# Tuning a minibinder against a bacterial SnoaL-like protein

The surface this binder covers on its target, a bacterial SnoaL-like domain-containing protein, is built from strands, helices and connecting loops. It mixes aromatic and aliphatic side chains with scattered polar and charged groups.

Target sequence: MSIDTAEITAYLDRYARSLSDFDAEAAAGLWSIPGMIVDETFSGVLDSREAMAQGLEQSYPVYRKLGLASVGYDLLGEDHLTEGLVMVRVRWDFFDADGARLTDSIAHYLLRREDEGLRATVCVQTDDVEKLQALAAEKGVDLFAQEE

Starting binder, 65 residues: SKYDVYVVFSPDGLQLYIFHDDNIYKIFFNFSTLKVEIYLNGEFIAEVDDFEEAVEKVIEIIKSQ

Computed backbone of the complex, before any changes:
Amino acid sequence: MSIDTAEITAYLDRYARSLSDFDAEAAAGLWSIPGMIVDETFSGVLDSREAMAQGLEQSYPVYRKLGLASVGYDLLGEDHLTEGLVMVRVRWDFFDADGARLTDSIAHYLLRREDEGLRATVCVQTDDVEKLQALAAEKGVDLFAQEE
Amino acid sequence: SKYDVYVVFSPDGLQLYIFHDDNIYKIFFNFSTLKVEIYLNGEFIAEVDDFEEAVEKVIEIIKSQ
Repeated sequence: MSIDTAEITAYLDRYARSLSDFDAEAAAGLWSIPGMIVDETFSGVLDSREAMAQGLEQSYPVYRKLGLASVGYDLLGEDHLTEGLVMVRVRWDFFDADGARLTDSIAHYLLRREDEGLRATVCVQTDDVEKLQALAAEKGVDLFAQEE
Repeated sequence: SKYDVYVVFSPDGLQLYIFHDDNIYKIFFNFSTLKVEIYLNGEFIAEVDDFEEAVEKVIEIIKSQ
């Protein structure tokens, strides 16, 4: 049976919740081992959930200092490769404590049905440089003012 | 002059992008070395011990311009 949209949204809900709660172990638990994070010039191999959680414990305080309070998403598309493999396109939305949107990012996830549920095996960051530069020019967030 | 920098959060929480002028800085936690790497426009420029140090280094580079 193909992975249905309800399974996908349940997975993305758990991921958004882990980011919103800054729960490194929950976020790392959403990944297969090995996993991979990829863009046009970069490949990062995830070979330990413990290592991923360790990295998240370092990055989450930085995200908090930048104003991140919660995370939402839009599921933009599904491309079913096999019954147990789906490539999903997601826009993540990042909100501050007042609910204002700080920024967003677009990623593709290769989700695999495993015994314990869906897990990400590959994440491809697909925000192109032109889109990100245009967004930066339009939004103009001042990161240095928050650090003072 | 503070508005030239823009940050994009990574959904995996293991990357941070910092945009300044036409430059794109990427900060990435390397799962094998347990160190943090800094890329400028796709080229590796530094390796540091943690994520906060990486952010501070990018800010220092930007301020020196």

The binder has four strands and a helix. Its first two strands and the loop between them meet target residues including I37, Y63, W92 and F94. Its third strand lies against target F42, and its helix reaches target Q58, K65 and F144.

Each step is compared with the baseline, the best design so far. All structures and outcomes here are model predictions, with no experiment behind them.

## 1. K26R

K26R leaves the ranking essentially unchanged. On the binder's third strand, either side chain forms a salt bridge with target D39 and rests on target F42, as suits an exchange of one long, positive residue for another. The starting design remains the baseline.

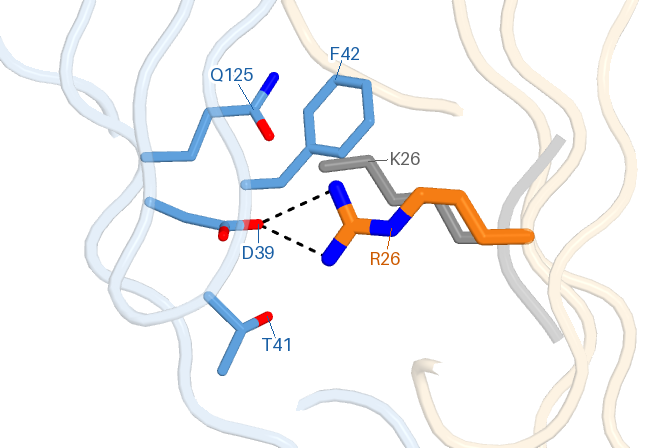
K26R, with the old side chain in gray, the new one in orange, and target D39, T41, F42 and Q125 in blue. Throughout, dashed lines are the polar contacts of just the one model drawn; the description keeps to bonds found in a majority of the models.

## 2. S10A/D50S

S10A/D50S is predicted to be harmless, but brings no gain and is not kept. Binder loop position 10 hydrogen-bonds to target Y63 through its backbone, which alanine can do equally well. In another loop, binder S50 gives up most of the aspartate's contact with target Q58.

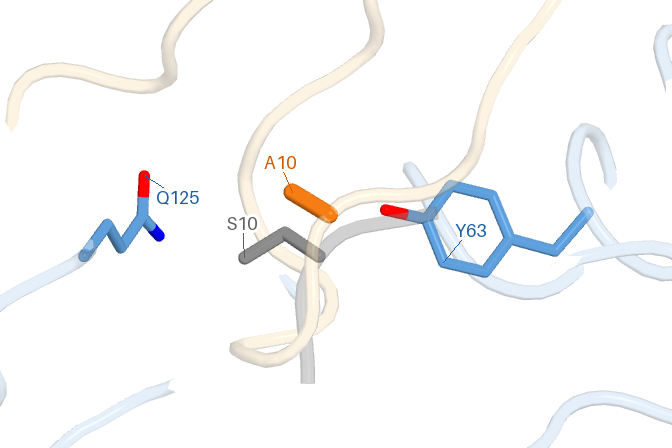
S10A beside target Y63 and Q125.

## 3. D50T/I62L

D50T/I62L ranks level with the baseline, which stays in place. Binder position 50 again draws back from target Q58, while L62 in the helix settles against target F144, which isoleucine only grazed.

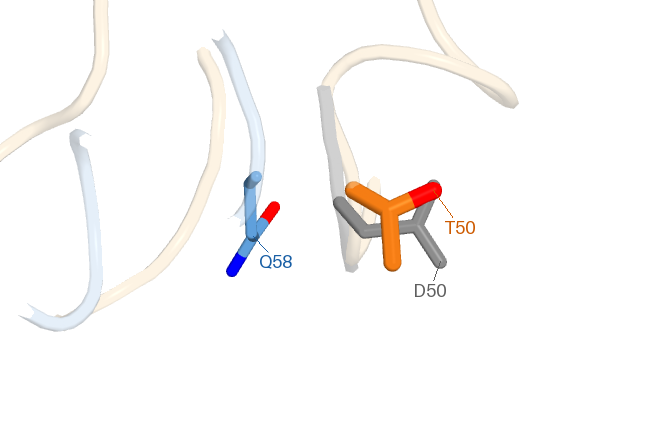
D50T next to target Q58.

## 4. D12G/F28R

With D12G/F28R, predicted affinity holds steady, and the pair is dropped. Glycine removes binder position 12's packing against target I37. On the third strand, R28 stays on target F42 and trades contact with target G44 for a salt bridge to target D39, while the bridge from binder E52 to target K65 disappears. Gains and losses may cancel.

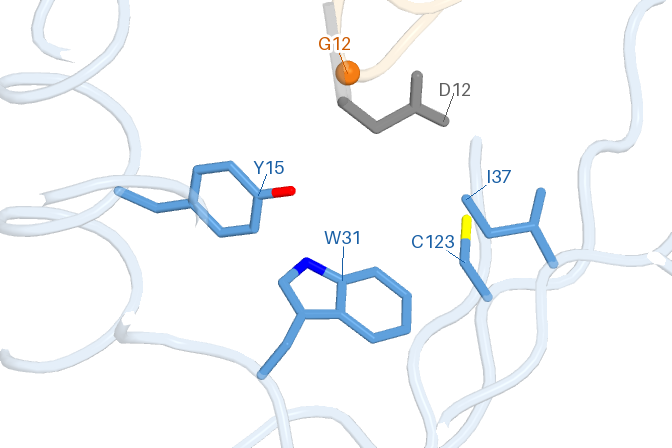
D12G among target Y15, W31, I37 and C123.

## 5. S10M/Q15L

S10M/Q15L ranks worse and is rejected. Both original binder residues make backbone hydrogen bonds to target Y63, and neither replacement does: M10 leans on target Q125, and L15 finds no lasting partner. Losing these bonds plausibly explains the decline, though neither substitution can be blamed alone. A side-chain change can evidently disturb a backbone contact.

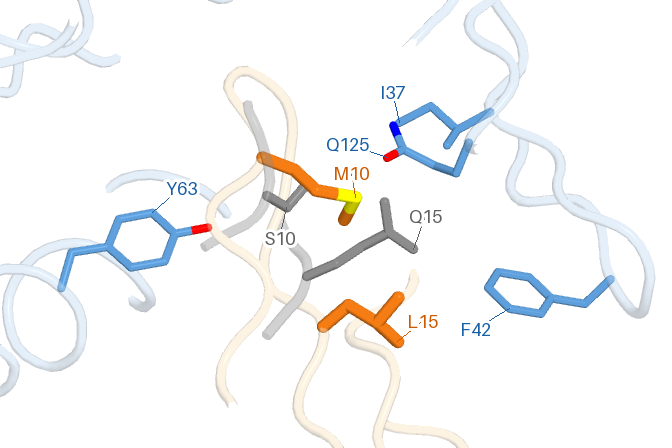
S10M/Q15L with target I37, F42, Y63 and Q125.

## 6. K63L

K63L is predicted to be neutral and is not adopted. This residue in the binder's helix lies against target F144 either way, so leucine probably stands in for the hydrocarbon part of lysine.

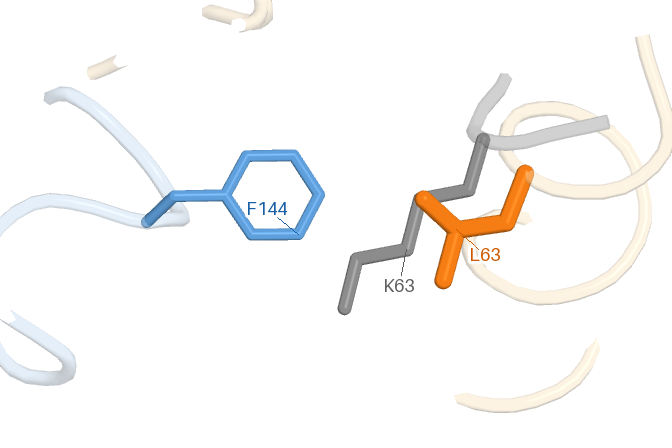
K63L beside target F144.

## 7. K2M

K2M makes no appreciable difference to the ranking, so the baseline stands. In this loop near the binder's N-terminus, neither lysine nor methionine engages the target consistently.

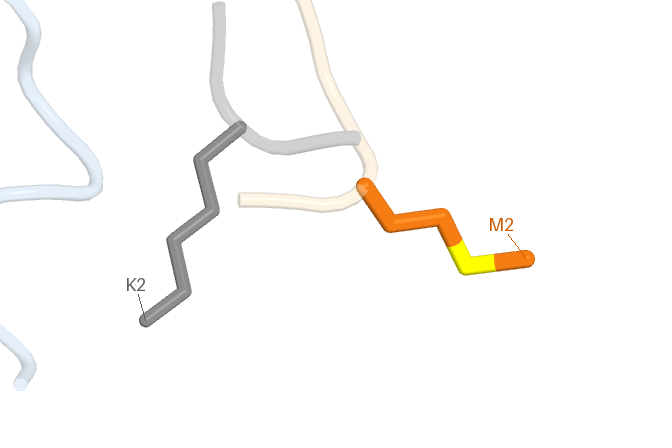
K2M, with the old binder overlaid on the new pose and no target residue near enough to draw.

## 8. K2A

K2A also ties with the baseline and is set aside. Alanine likewise has no stable target contact, suggesting that this position contributes little to the interface.

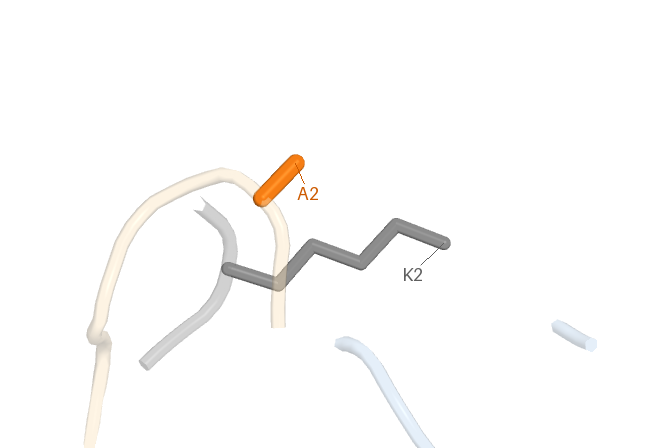
K2A, with the old binder superimposed on the new pose and no target residue within drawing range.

## 9. Y6V/L14E

Predicted affinity decreases with Y6V/L14E, and both are discarded. Binder position 6, on the first strand, still touches target A136. In the loop, however, L14 had nestled against M52, G55 and L56 of a target helix, whereas E14 contacts target I37 instead. Replacing a hydrophobic fit with a charge is a likely cost, although Y6V may contribute. New hydrogen bonds from binder D12 and Q15 do not rescue the pair.

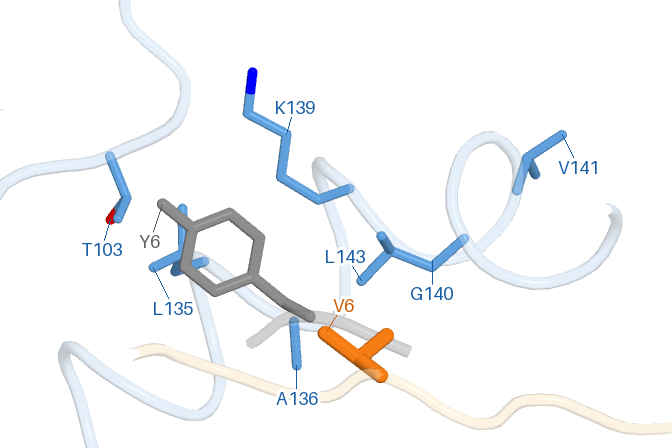
Y6V with nearby target residues including T103, L135, A136 and K139.

## 10. Y17K

Y17K produces a large increase in predicted affinity and becomes the baseline. On the binder's second strand, tyrosine packed against target Q125, while lysine merely brushes target L132. Elsewhere, binder V5 gains a backbone-to-backbone hydrogen bond with target V141 and binder P11 reaches target F94, though some other packing is lost.

These contacts do not readily explain so large a gain. Lysine may suit the nearby acidic target D39, or removing a rigid ring may let the binder seat better.

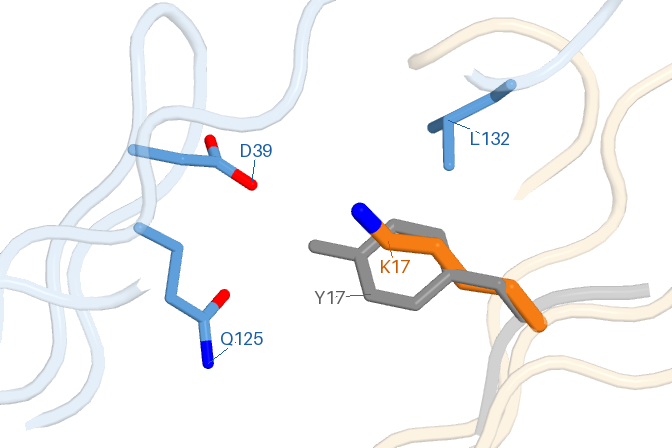
Y17K near target D39, Q125 and L132.

## 11. P11A/F28A

P11A/F28A ranks better, and both substitutions join Y17K in the baseline. Binder A11 keeps the loop's contact with target W92 but loses target F94. Binder A28 keeps target F42 but loses target G44. Meanwhile, binder Y6 and V8 pick up target K131, and binder F9 regains target T103. Smaller side chains, or release from proline's backbone constraint, may allow a better overall fit, but the two effects cannot be separated.

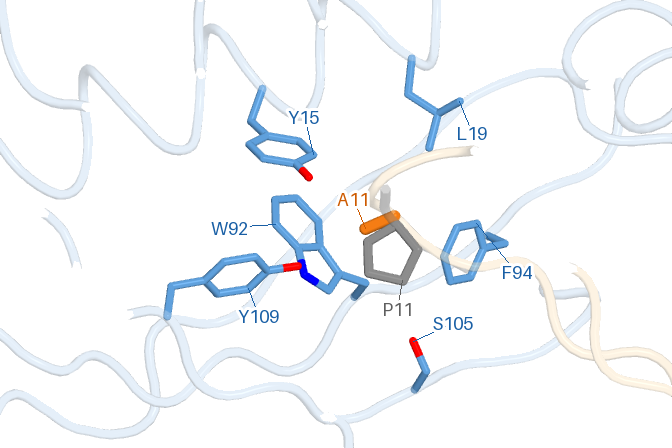
P11A among target Y15, L19, W92, F94, S105 and Y109.

## 12. D12E/F31E

D12E/F31E is predicted to be helpful and is carried forward. One methylene longer than aspartate, binder E12 retains target I37, adds packing against target Y109 and C123, and hydrogen-bonds to target Y109 and Q125.

In another binder loop, E31 preserves the phenylalanine's contacts with target L46, A51 and M52, loses target V45, and adds hydrogen bonds to the target backbone at D47, S48 and M52. Both glutamates appear to pack with their carbon stems while finding polar partners, and either or both could drive the gain.

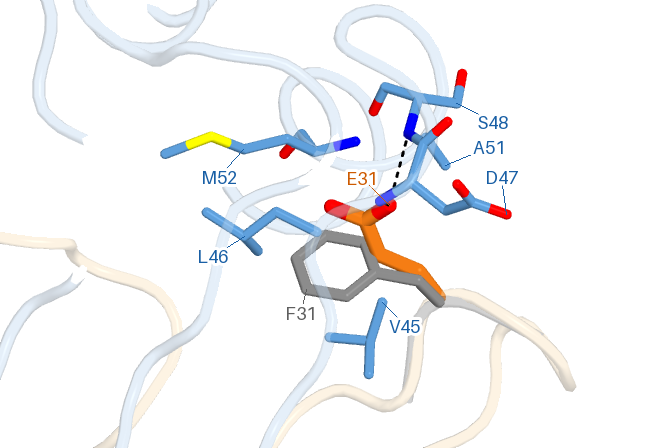
F31E alongside target V45, L46, D47, S48, A51 and M52.

## 13. A11F

A11F ranks far worse, so alanine stays. Binder A11 touches target W92, and phenylalanine extends this to target Y15, A16, L19 and V71, while binder K26 loses its hydrogen bond to target Q125. Since both proline and alanine were accommodated, the aromatic ring probably overfills the pocket. More contact need not mean a better fit.

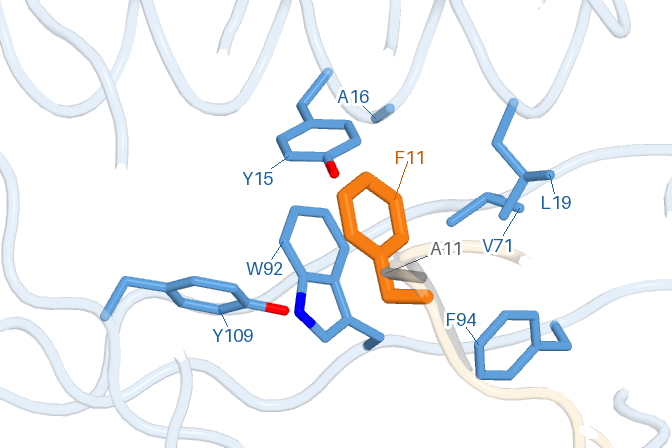
A11F surrounded by target residues including Y15, L19, V71 and W92.

## 14. F9V/L34Y

Predicted affinity decreases sharply with F9V/L34Y, which is rejected. On the binder's first strand, F9 fills a largely hydrophobic site formed by target Y63, L66, L68, F94, L102 and T103. Valine reaches only Y63 and F94 of that group. On the fourth strand, Y34 sits more closely against target A51 and Q54 than leucine did. The underfilled site seems the likelier cause, though it was not tested alone.

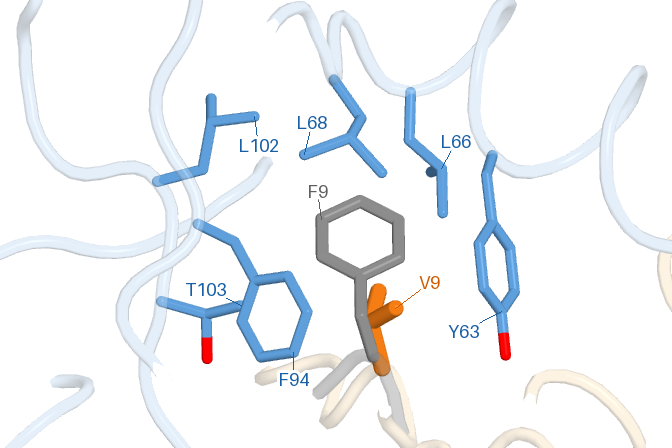
F9V amid target Y63, L66, L68, F94, L102 and T103.

## 15. F9S/E12R

F9S/E12R is predicted to be very harmful, and the baseline is retained. Of the phenylalanine's partners, binder S9 keeps only target Y63, though it adds a backbone hydrogen bond to target S105. Binder R12 still meets target I37 but lacks the glutamate's bonds to target Y109 and Q125. Binder S10 also stops hydrogen-bonding to target Y63. Lost packing and lost polar contacts may both matter.

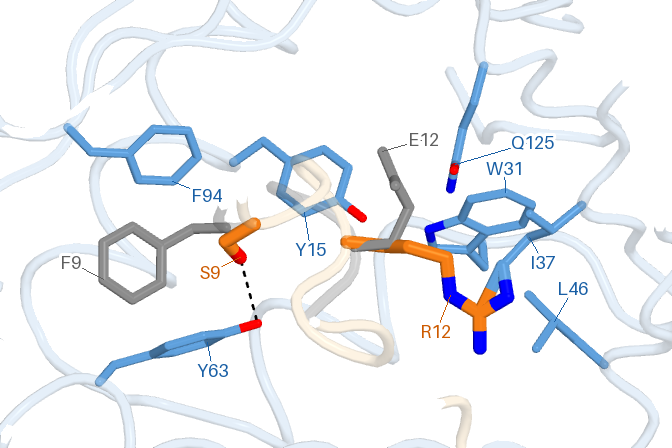
F9S/E12R with target residues including I37, Y63, F94 and Q125.

## 16. G13P/K17Y

G13P/K17Y ranks much worse and is not kept. Binder G13 makes a backbone hydrogen bond to target S59. Proline, which restricts the loop's shape and has no amide hydrogen, loses that bond and lies against target L56. Binder Y17 now packs against target L132, but it reverses the large gain of step 10, so the decline cannot be assigned to proline alone.

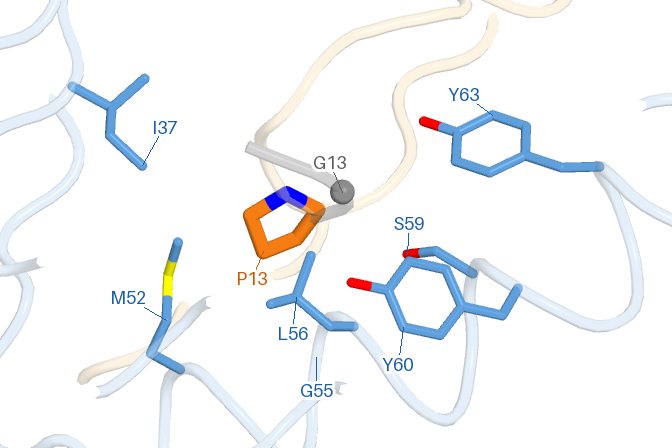
G13P near target residues including L56, S59, Y60 and Y63.

## 17. V7E/F29Y

V7E/F29Y leaves predicted affinity about where it was, and the baseline holds. Binder position 7, on the first strand, exchanges target V141 and L143 for target L66 and F144, placing its new negative charge near target D142. On the third strand, Y29 keeps target G55 and hydrogen-bonds to the backbone of target A51. The added bonding may offset the repulsion.

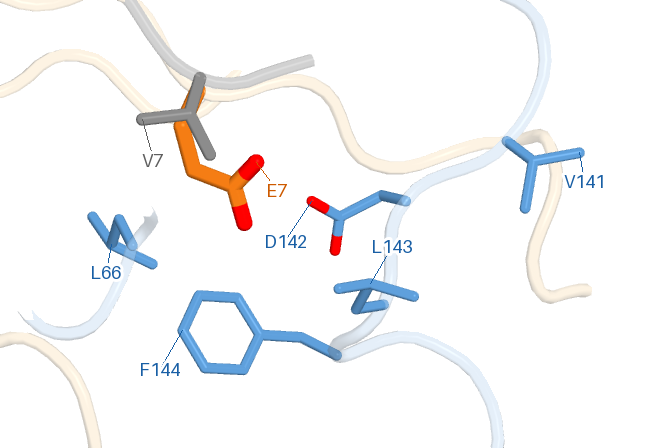
V7E beside target L66, V141, D142, L143 and F144.

## What this target wants from a binder

The best design is the baseline from step 12, carrying P11A/D12E/Y17K/F28A/F31E. It ranks far better than the start, and its interface is predicted with confidence.

Final binder: SKYDVYVVFSAEGLQLKIFHDDNIYKIAFNESTLKVEIYLNGEFIAEVDDFEEAVEKVIEIIKSQ

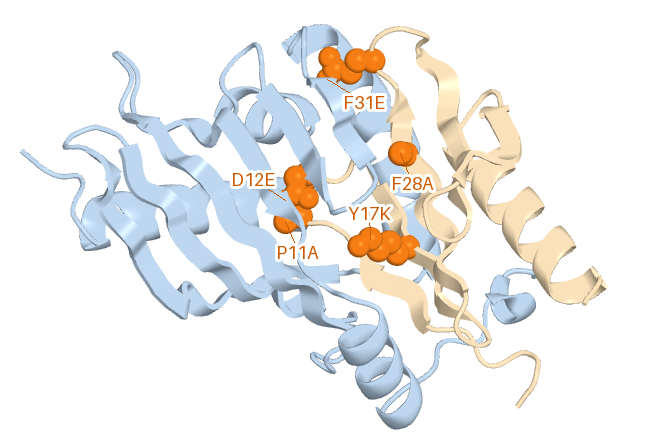
The whole final complex, with the target in pale blue, the binder in pale orange and the substituted side chains as orange spheres.

The predictions favor an interface centered on binder positions 9 to 17. They point to a large aromatic residue at 9 for the site around target Y63 and F94, a small residue at 11 beside target W92, and a hydrophobic one at 14 against the target helix. They also favor preserving the backbone hydrogen bonds from binder 10 and 15 to target Y63, and from binder G13 to target S59. Lysine over tyrosine at binder 17 is the only gain traced to a single substitution. Alanines at 11 and 28, and hydrogen-bonding glutamates at 12 and 31, are supported as pairs.

Binder positions 2, 26, 50, 62 and 63 tolerate the substitutions tried, as do 7 and 29 together. The clearest thing to avoid is aromatic bulk at 11. On the evidence of paired substitutions, the predictions also disfavor shrinking 9, arginine at 12, proline at 13, a negative charge at 14, and methionine at 10 combined with leucine at 15.